Researcher: This site mixes acidic helices, a loop with exposed backbone and nonpolar side chains, and strands bearing an arginine. How can one nanobody satisfy them all?

The target is Streptomyces pyridoxamine 5'-phosphate oxidase: MRPERFQDWLIDTVKNTPGVSRVQSCAEAGEAKVPFGVVLTRGDREERWQITHQLADGEKHEHQEQPVSDTPFSAPAPGPDDAADVWLAGAIGAAECPEIARVERWATRPEGSSQTGLTVFHHNNSRNFVRPL

The starting nanobody is: QVQLQESGGGLVQAGGSLRLSCAASGSIGFIVMMGWYRQAPGKEREFVATITSSGTTYYADSVKGRFTISRDNAKNTVYLQMNSLKPEDTAVYYCAVYEPSPEVPPEYDSYWGQGTQVTVSS

Backbone model:
Amino acid sequence: MRPERFQDWLIDTVKNTPGVSRVQSCAEAGEAKVPFGVVLTRGDREERWQITHQLADGEKHEHQEQPVSDTPFSAPAPGPDDAADVWLAGAIGAAECPEIARVERWATRPEGSSQTGLTVFHHNNSRNFVRPL
Amino acid sequence: QVQLQESGGGLVQAGGSLRLSCAASGSIGFIVMMGWYRQAPGKEREFVATITSSGTTYYADSVKGRFTISRDNAKNTVYLQMNSLKPEDTAVYYCAVYEPSPEVPPEYDSYWGQGTQVTVSS
């Protein structure tokens, strides 16, 4: 999914996840440093996520998007006490989007990570990175 | 380097219309998003509208139904049609342009214009 379409899909997905009181694009939230991302409120938490995108090998920005659908990444719906990255990965997996093959939480990497971000792998071999602002 | 030139600002009576333009020039790659922000005296800069390369638009609630953003990809130009202007729309309007950065993981570079004054009198 190109980052614009992934952002809009993610907003709808988060909006339909229990415990969310508000969600909007980073643009609508006035986050002027980034073109794509989401700002959501759940419980007493505001969470701000930047979206960046890696094209598939050989793909160019000017090319028309070529989506591929296959077995969706699946996960149980998230709980209200889940950490931000666990919660978001759960929300994505509960939606079972056929264009999403896998979600990696950076915190689970063998080397570890200083950020609690996600890599979203699409079946067309493109990726979206979702990282804290 | 991307350079931005805004035009179309000025003085208009309440209920009037203005059309802002912003042309990008210089070393332009692929512009993923263009937009407009505004800043009134003594206030923080606020979002007005953005448009993506595929034509998807986003608007601040305060301008929905009155303002229309559009872009001409061949000219690398973004427009803001402002109708039913109110004194509260008085501000400096800034153009913004976003391009992919070559970094890994990918980031975006942003470029900003100098701003154009819009003044709406009652």

Modeller: Structures and outcomes here are computed, so every verdict comes from prediction rather than experiment. Numbering is sequential along each chain, not by antibody convention. Substitutions are always in the nanobody.

Researcher: Take p.Thr50Val, p.Pro100Val, p.Glu107Asp and p.Ser110Arg. Thr50 in CDR2 grazes the target's Ala27. In CDR3, Pro100 meets target His61, Glu107 pairs with target Arg131, and Ser110 has no steady partner.

Modeller: This variant is predicted to improve binding and becomes the current lead. Val50, Val100 and Asp107 keep those partners, while Arg110 reaches target Ala32 and hydrogen-bonds to its backbone. That may help, though no substitution is isolated.

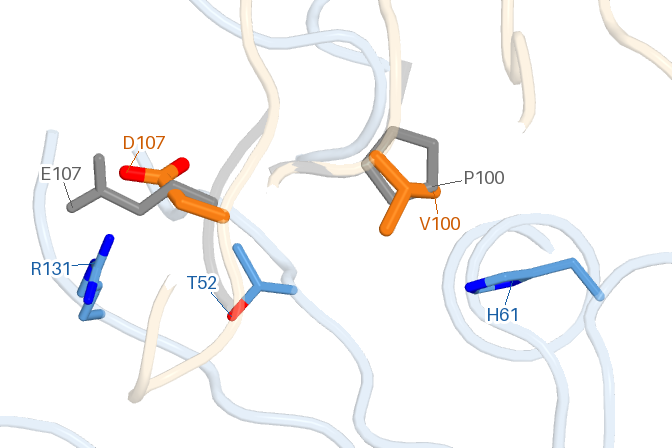
p.Glu107Asp and p.Pro100Val near target Thr52, His61 and Arg131, with old side chains gray, new ones orange and target residues blue. Here and below, any dashes link polar atoms that lie close in one sampled model; the text follows the consensus of the predictions, so the two can differ.

Researcher: What about p.Phe30Pro, p.Tyr58Leu, p.Asp107Ser and p.Tyr108Trp? On the target, CDR1's Phe30 touches His61 and Glu62; CDR2's Tyr58, Ala27 and Glu28; Asp107, Arg131; and CDR3's Tyr108, Pro35, Phe36 and Thr52.

Modeller: They are predicted to impair binding severely. No reliable pose emerges; serine cannot form the salt bridge, but the aromatic replacements could also be responsible.

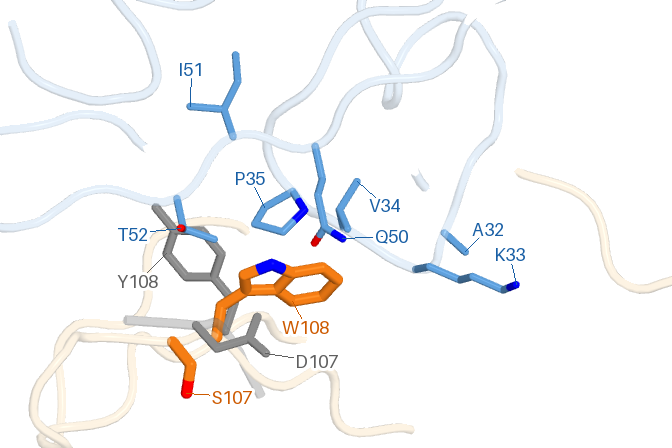
p.Tyr108Trp and p.Asp107Ser overlaid on the lead's pose, near target Pro35 and Thr52.

Researcher: And p.Phe30Leu, p.Thr56Pro, p.Tyr58Phe and p.Arg110Gln? Besides the contacts described, CDR2's Thr56 hydrogen-bonds to target Glu4.

Modeller: Binding is predicted to be greatly impaired, and placement is uncertain. Proline removes a hydroxyl that suits the acidic helix, one possible cause among several.

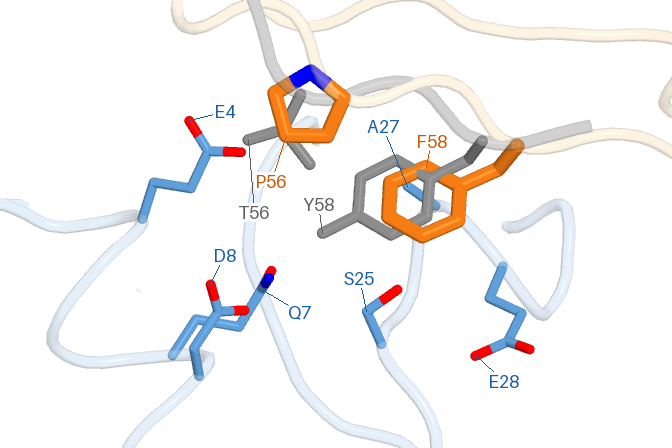
p.Tyr58Phe and p.Thr56Pro near target Glu4, Gln7, Asp8 and Glu28.

Researcher: Consider p.Tyr58Asp with p.Tyr108Leu, replacing the rings against target Glu28 and Phe36, respectively.

Modeller: The pair is predicted to impair binding sharply, with no dependable pose. Aspartate may be repelled by the acidic surface, and leucine lacks a flat face.

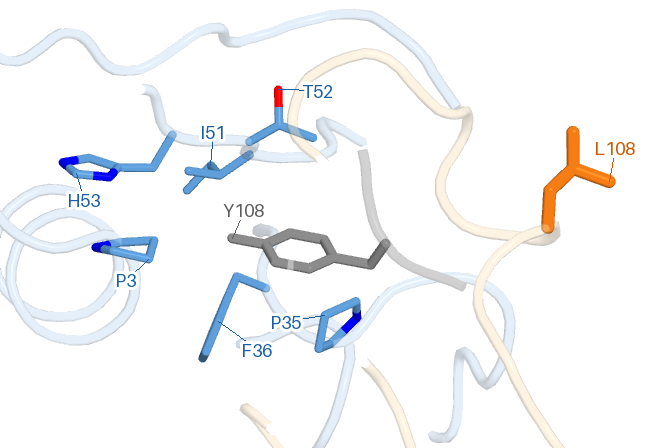
p.Tyr108Leu overlaid on the lead's pose, near target Pro35, Phe36 and Thr52.

Researcher: How about p.Tyr98Lys with p.Tyr108Ile? CDR3's Tyr98 lies against target Ala32, Val34 and Pro35, hydrogen-bonding to Ala32's backbone; Tyr108 shares Pro35.

Modeller: The variant is predicted to impair binding heavily. Its orientation is unresolved, perhaps because both rings covering that proline are gone.

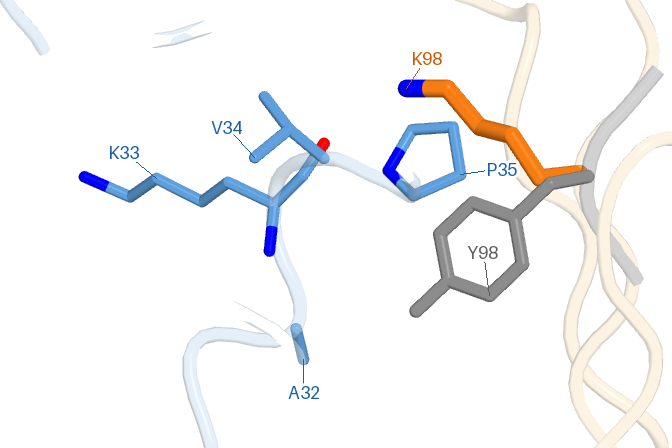
p.Tyr98Lys overlaid on the lead's pose, beside target Ala32 to Pro35.

Researcher: Suppose p.Ser54Gly, p.Tyr98Val, p.Val100Ile and p.Tyr108Asn. CDR2's Ser54 hydrogen-bonds to target Glu4, Val100 meets target His61, and the tyrosines cover the loop.

Modeller: These are predicted to impair binding greatly, leaving no trustworthy pose. Smaller side chains probably leave the loop uncovered, and glycine has no hydroxyl.

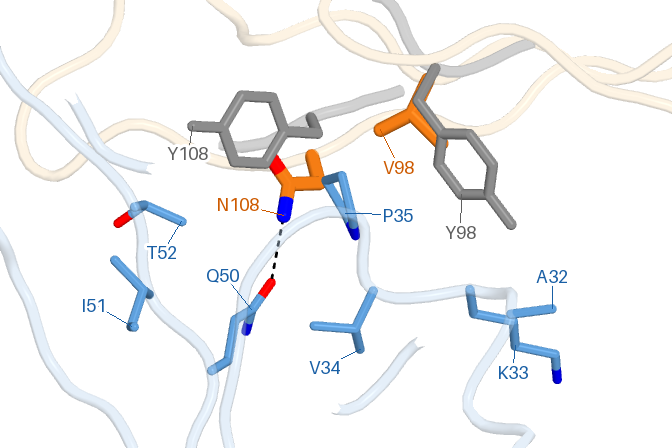
p.Tyr108Asn and p.Tyr98Val near target Ala32, Pro35 and Thr52.

Researcher: What of p.Tyr58Phe with p.Tyr98Asp, at the contacts with target Glu28 and Ala32?

Modeller: Binding is predicted to be badly impaired, without a credible pose. Phenylalanine keeps a ring but no hydroxyl; aspartate brings charge to a largely nonpolar patch. Either could matter.

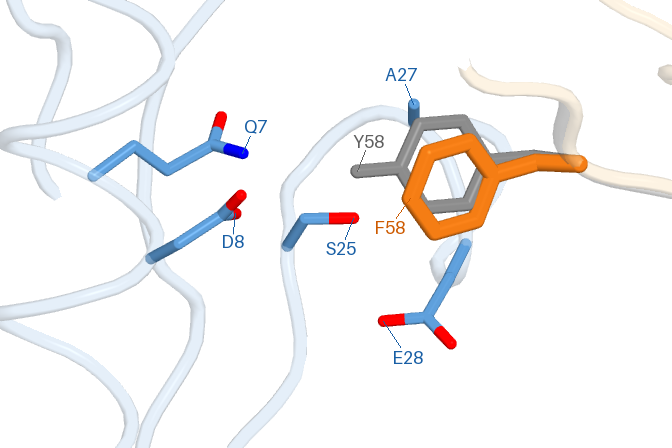
p.Tyr58Phe overlaid on the lead's pose, near target Gln7, Asp8 and Glu28.

Researcher: Take p.Gly29Ser and p.Pro106Asp. CDR1's Gly29 has no steady contact. CDR3's Pro106 touches target His53, Gln54 and Phe129, its backbone hydrogen-bonding to target Thr52.

Modeller: This pair is predicted to improve binding and joins the current lead. Ser29 stays unengaged. Asp106 loses His53 but keeps the rest, and nanobody Tyr58 regains a hydrogen bond to target Asp8 present in the starting design. A polar residue may suit Gln54's neighbourhood, but the cause is unclear.

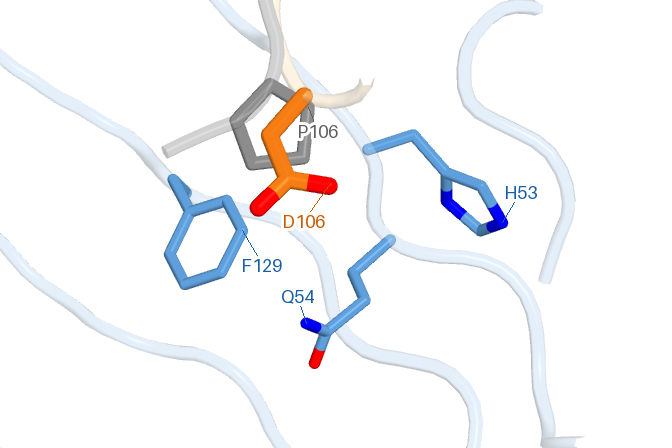
p.Pro106Asp beside target His53, Gln54 and Phe129.

Researcher: And p.Met33Val with p.Glu103Thr? CDR1's Met33 touches target Pro35; CDR3's Glu103 has no lasting partner.

Modeller: Binding is predicted to improve, so both enter the current lead. Val33 meets target Phe36 as well as Pro35, while Thr103 remains free. Compact valine may fit better, or shedding a negative charge may help near an acidic target.

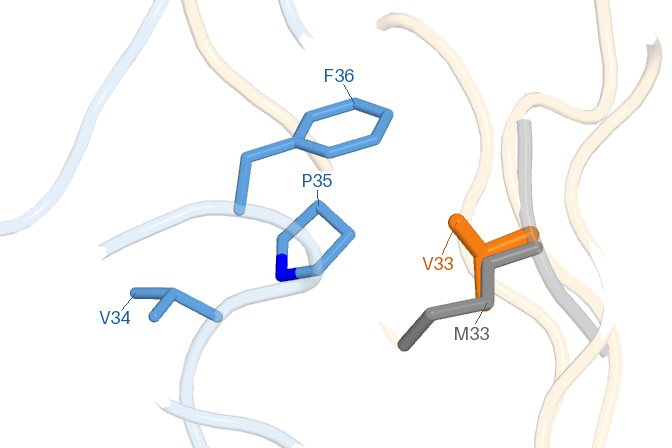
p.Met33Val beside target Val34, Pro35 and Phe36.

Researcher: Consider p.Tyr98Leu and p.Arg110Met. Both old residues hydrogen-bond to target Ala32's backbone.

Modeller: They are predicted to impair binding severely. Placement is uncertain, plausibly because neither new side chain can supply that bond.

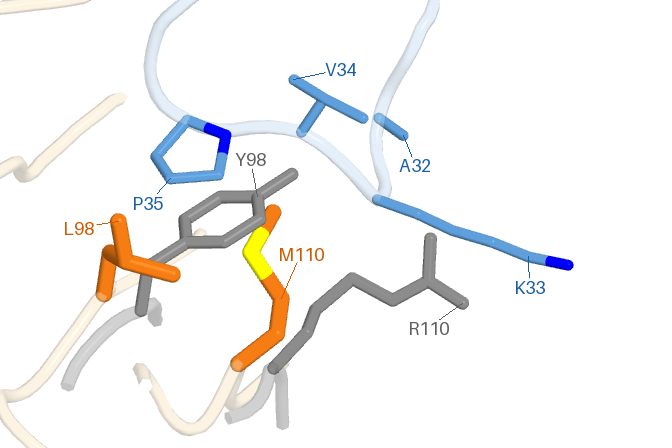
p.Tyr98Leu and p.Arg110Met beside target Ala32 to Pro35.

Researcher: What if p.Val100Pro and p.Arg110Ser restore the starting residues, where valine meets target His61 and arginine target Ala32?

Modeller: That is predicted to impair binding strongly. Pro100 still touches His61, but Ser110 has no steady contact, and nanobody Val32 loses target Pro35. Arginine's reach probably matters, although proline could also alter CDR3's shape.

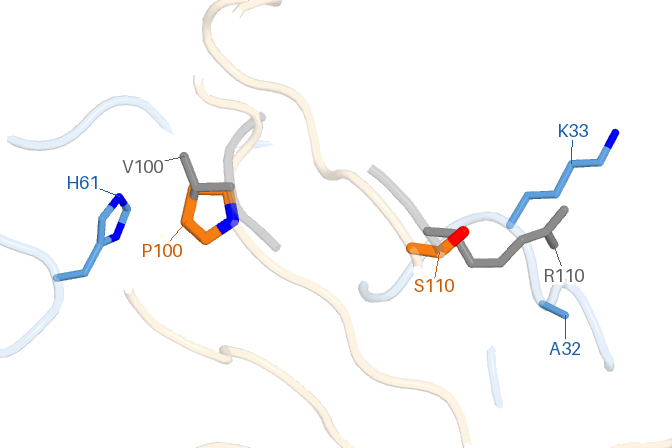
p.Val100Pro and p.Arg110Ser near target Ala32, Lys33 and His61.

Researcher: How about p.Tyr98Met and p.Tyr108Leu, replacing the rings around target Pro35?

Modeller: Binding is predicted to be greatly impaired, with no settled pose. Hydrophobicity alone seems insufficient without the tyrosines' shape or hydroxyls.

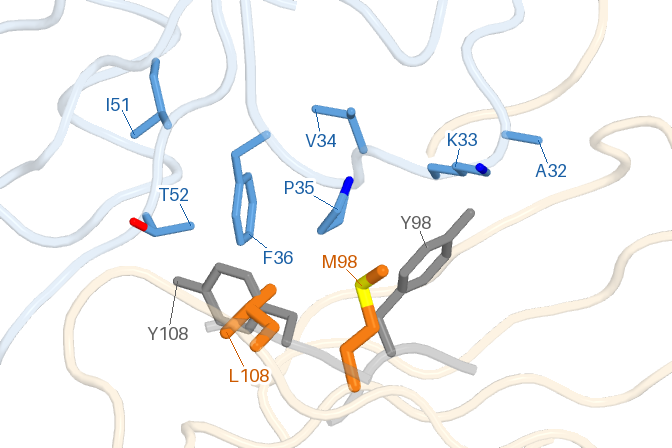
p.Tyr108Leu and p.Tyr98Met near target Ala32, Pro35, Phe36 and Thr52.

Researcher: Take p.Asp106Lys and p.Tyr108Pro. Asp106 now hydrogen-bonds to target Gln54 as well as Thr52, and Tyr108 contacts target Pro35, Phe36 and Thr52.

Modeller: These are predicted to impair binding sharply, leaving the pose undetermined. Lysine reverses the charge, while proline removes the aromatic ring and constrains the backbone; either might disrupt the strand contacts.

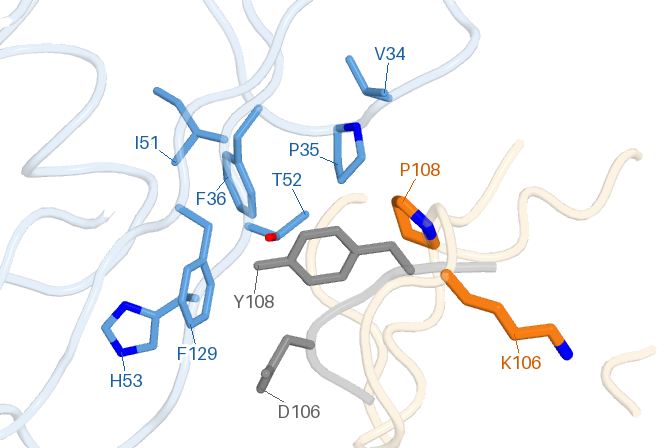
p.Tyr108Pro and p.Asp106Lys overlaid on the lead's pose, near target Phe36, Thr52 and Phe129.

Researcher: And p.Ser53Arg with p.Tyr98Leu? CDR2's Ser53 only brushes target Glu4, while Tyr98 covers the loop.

Modeller: The variant is predicted to impair binding heavily and has no reliable pose. Any attraction to Glu4 seems not to offset the lost tyrosine, and arginine might itself crowd the interface.

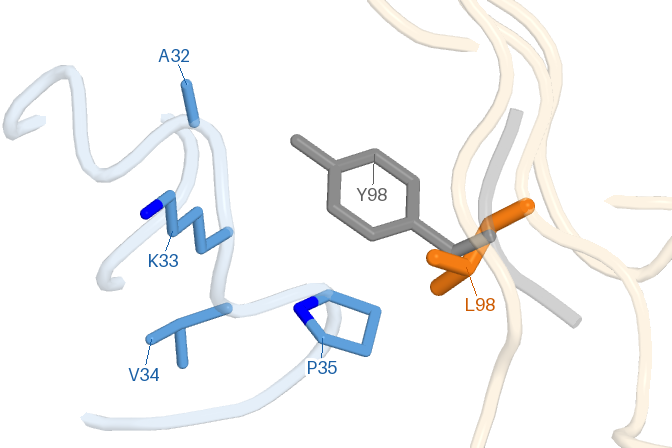
p.Tyr98Leu beside target Ala32 to Pro35.

Researcher: Suppose p.Phe30Leu and p.Tyr98His. Phe30 touches target His61 and Glu62; Tyr98 spans target Ala32, Val34 and Pro35.

Modeller: Binding is predicted to be greatly impaired. His98 keeps the backbone hydrogen bond but loses its packing against Ala32, and Leu30 loses Glu62. Nanobody Tyr58 also loses its hydrogen bonds to target Gln7 and Asp8. The smaller side chains may let the whole interface shift.

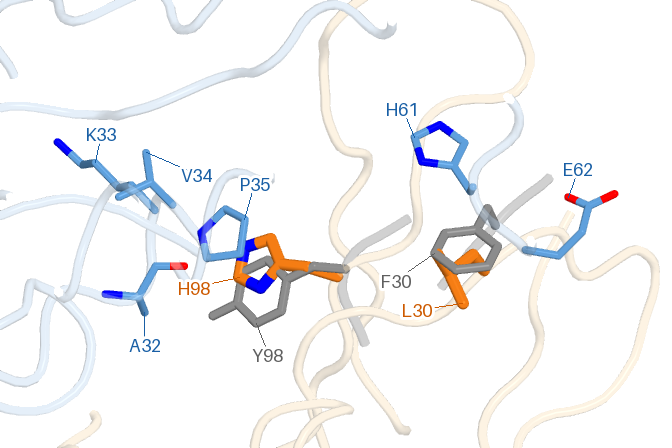
p.Tyr98His and p.Phe30Leu near target Ala32, Pro35, His61 and Glu62.

Researcher: Consider p.Phe30Tyr, p.Thr52Lys, p.Thr56Val and p.Tyr98Lys. Phe30 and Tyr98 sit as before; the nanobody's Thr52, in CDR2, hydrogen-bonds to target Glu4, and Thr56 now just grazes target Asp8.

Modeller: They are predicted to impair binding severely, with no convincing placement. Losing Tyr98 is a plausible cause, and lysine may be too long for threonine's place beside Glu4.

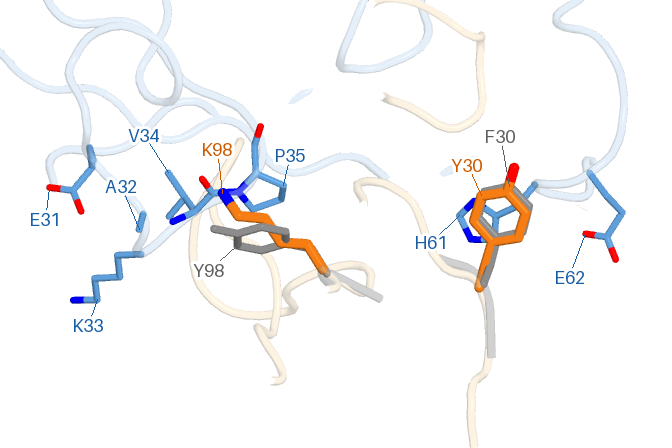
p.Tyr98Lys and p.Phe30Tyr overlaid on the lead's pose, near target Ala32, Pro35, His61 and Glu62.

Researcher: What about p.Val33Pro, p.Tyr58His, p.Val100Ile and p.Asp107Glu? On the target, Val33 meets Pro35 and Phe36; Tyr58, Gln7, Asp8 and Glu28; Val100, His61; and Asp107, Arg131.

Modeller: The set is predicted to impair binding strongly, and the pose is unresolved. Glu107 forms the salt bridge in the starting design, so proline's backbone constraint or histidine's shorter reach seem likelier causes.

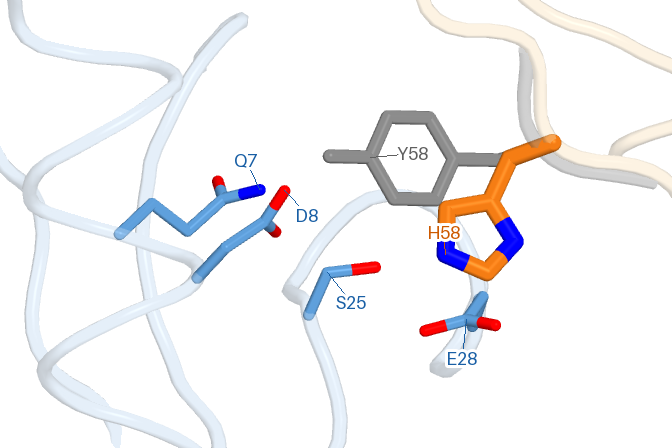
p.Tyr58His overlaid on the lead's pose, near target Gln7, Asp8 and Glu28.

Researcher: Which design is best overall?

Modeller: The current lead, carrying p.Gly29Ser, p.Met33Val, p.Thr50Val, p.Pro100Val, p.Glu103Thr, p.Pro106Asp, p.Glu107Asp and p.Ser110Arg. It has a confidently modelled interface and is predicted to bind far better than the start.

Its sequence is: QVQLQESGGGLVQAGGSLRLSCAASGSISFIVVMGWYRQAPGKEREFVAVITSSGTTYYADSVKGRFTISRDNAKNTVYLQMNSLKPEDTAVYYCAVYEVSPTVPDDYDRYWGQGTQVTVSS

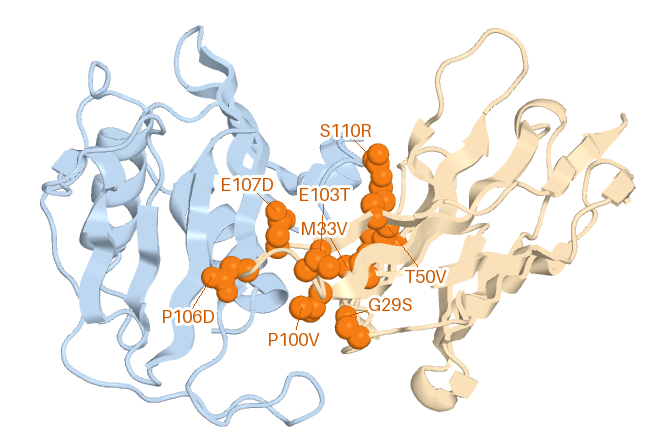
The final complex, target pale blue and nanobody pale orange, with side chains that differ from the start as orange spheres.

Researcher: So what does this target want?

Modeller: The predictions favor covering its Ala32 to Phe36 loop with Tyr98, Tyr108 and compact valines at 32 and 33, with Tyr98 and Arg110 hydrogen-bonding to its backbone. Framework Tyr37, Phe47 and Trp112 add aromatic contacts in and beside that loop.

They favor hydroxyls toward the acidic helix: nanobody Thr52 and Ser54 for target Glu4, and Tyr58 for target Gln7 and Asp8. Phe30 and Val100 give nonpolar cover to target His61. Asp106 hydrogen-bonds to the target's Thr52 and Gln54, and an acid at 107 pairs with its Arg131.

Avoid replacing Tyr58, Tyr98 or Tyr108, or shortening Arg110: every variant doing so is predicted to impair binding greatly. Substitutions always come in groups here, so each position's share remains an inference.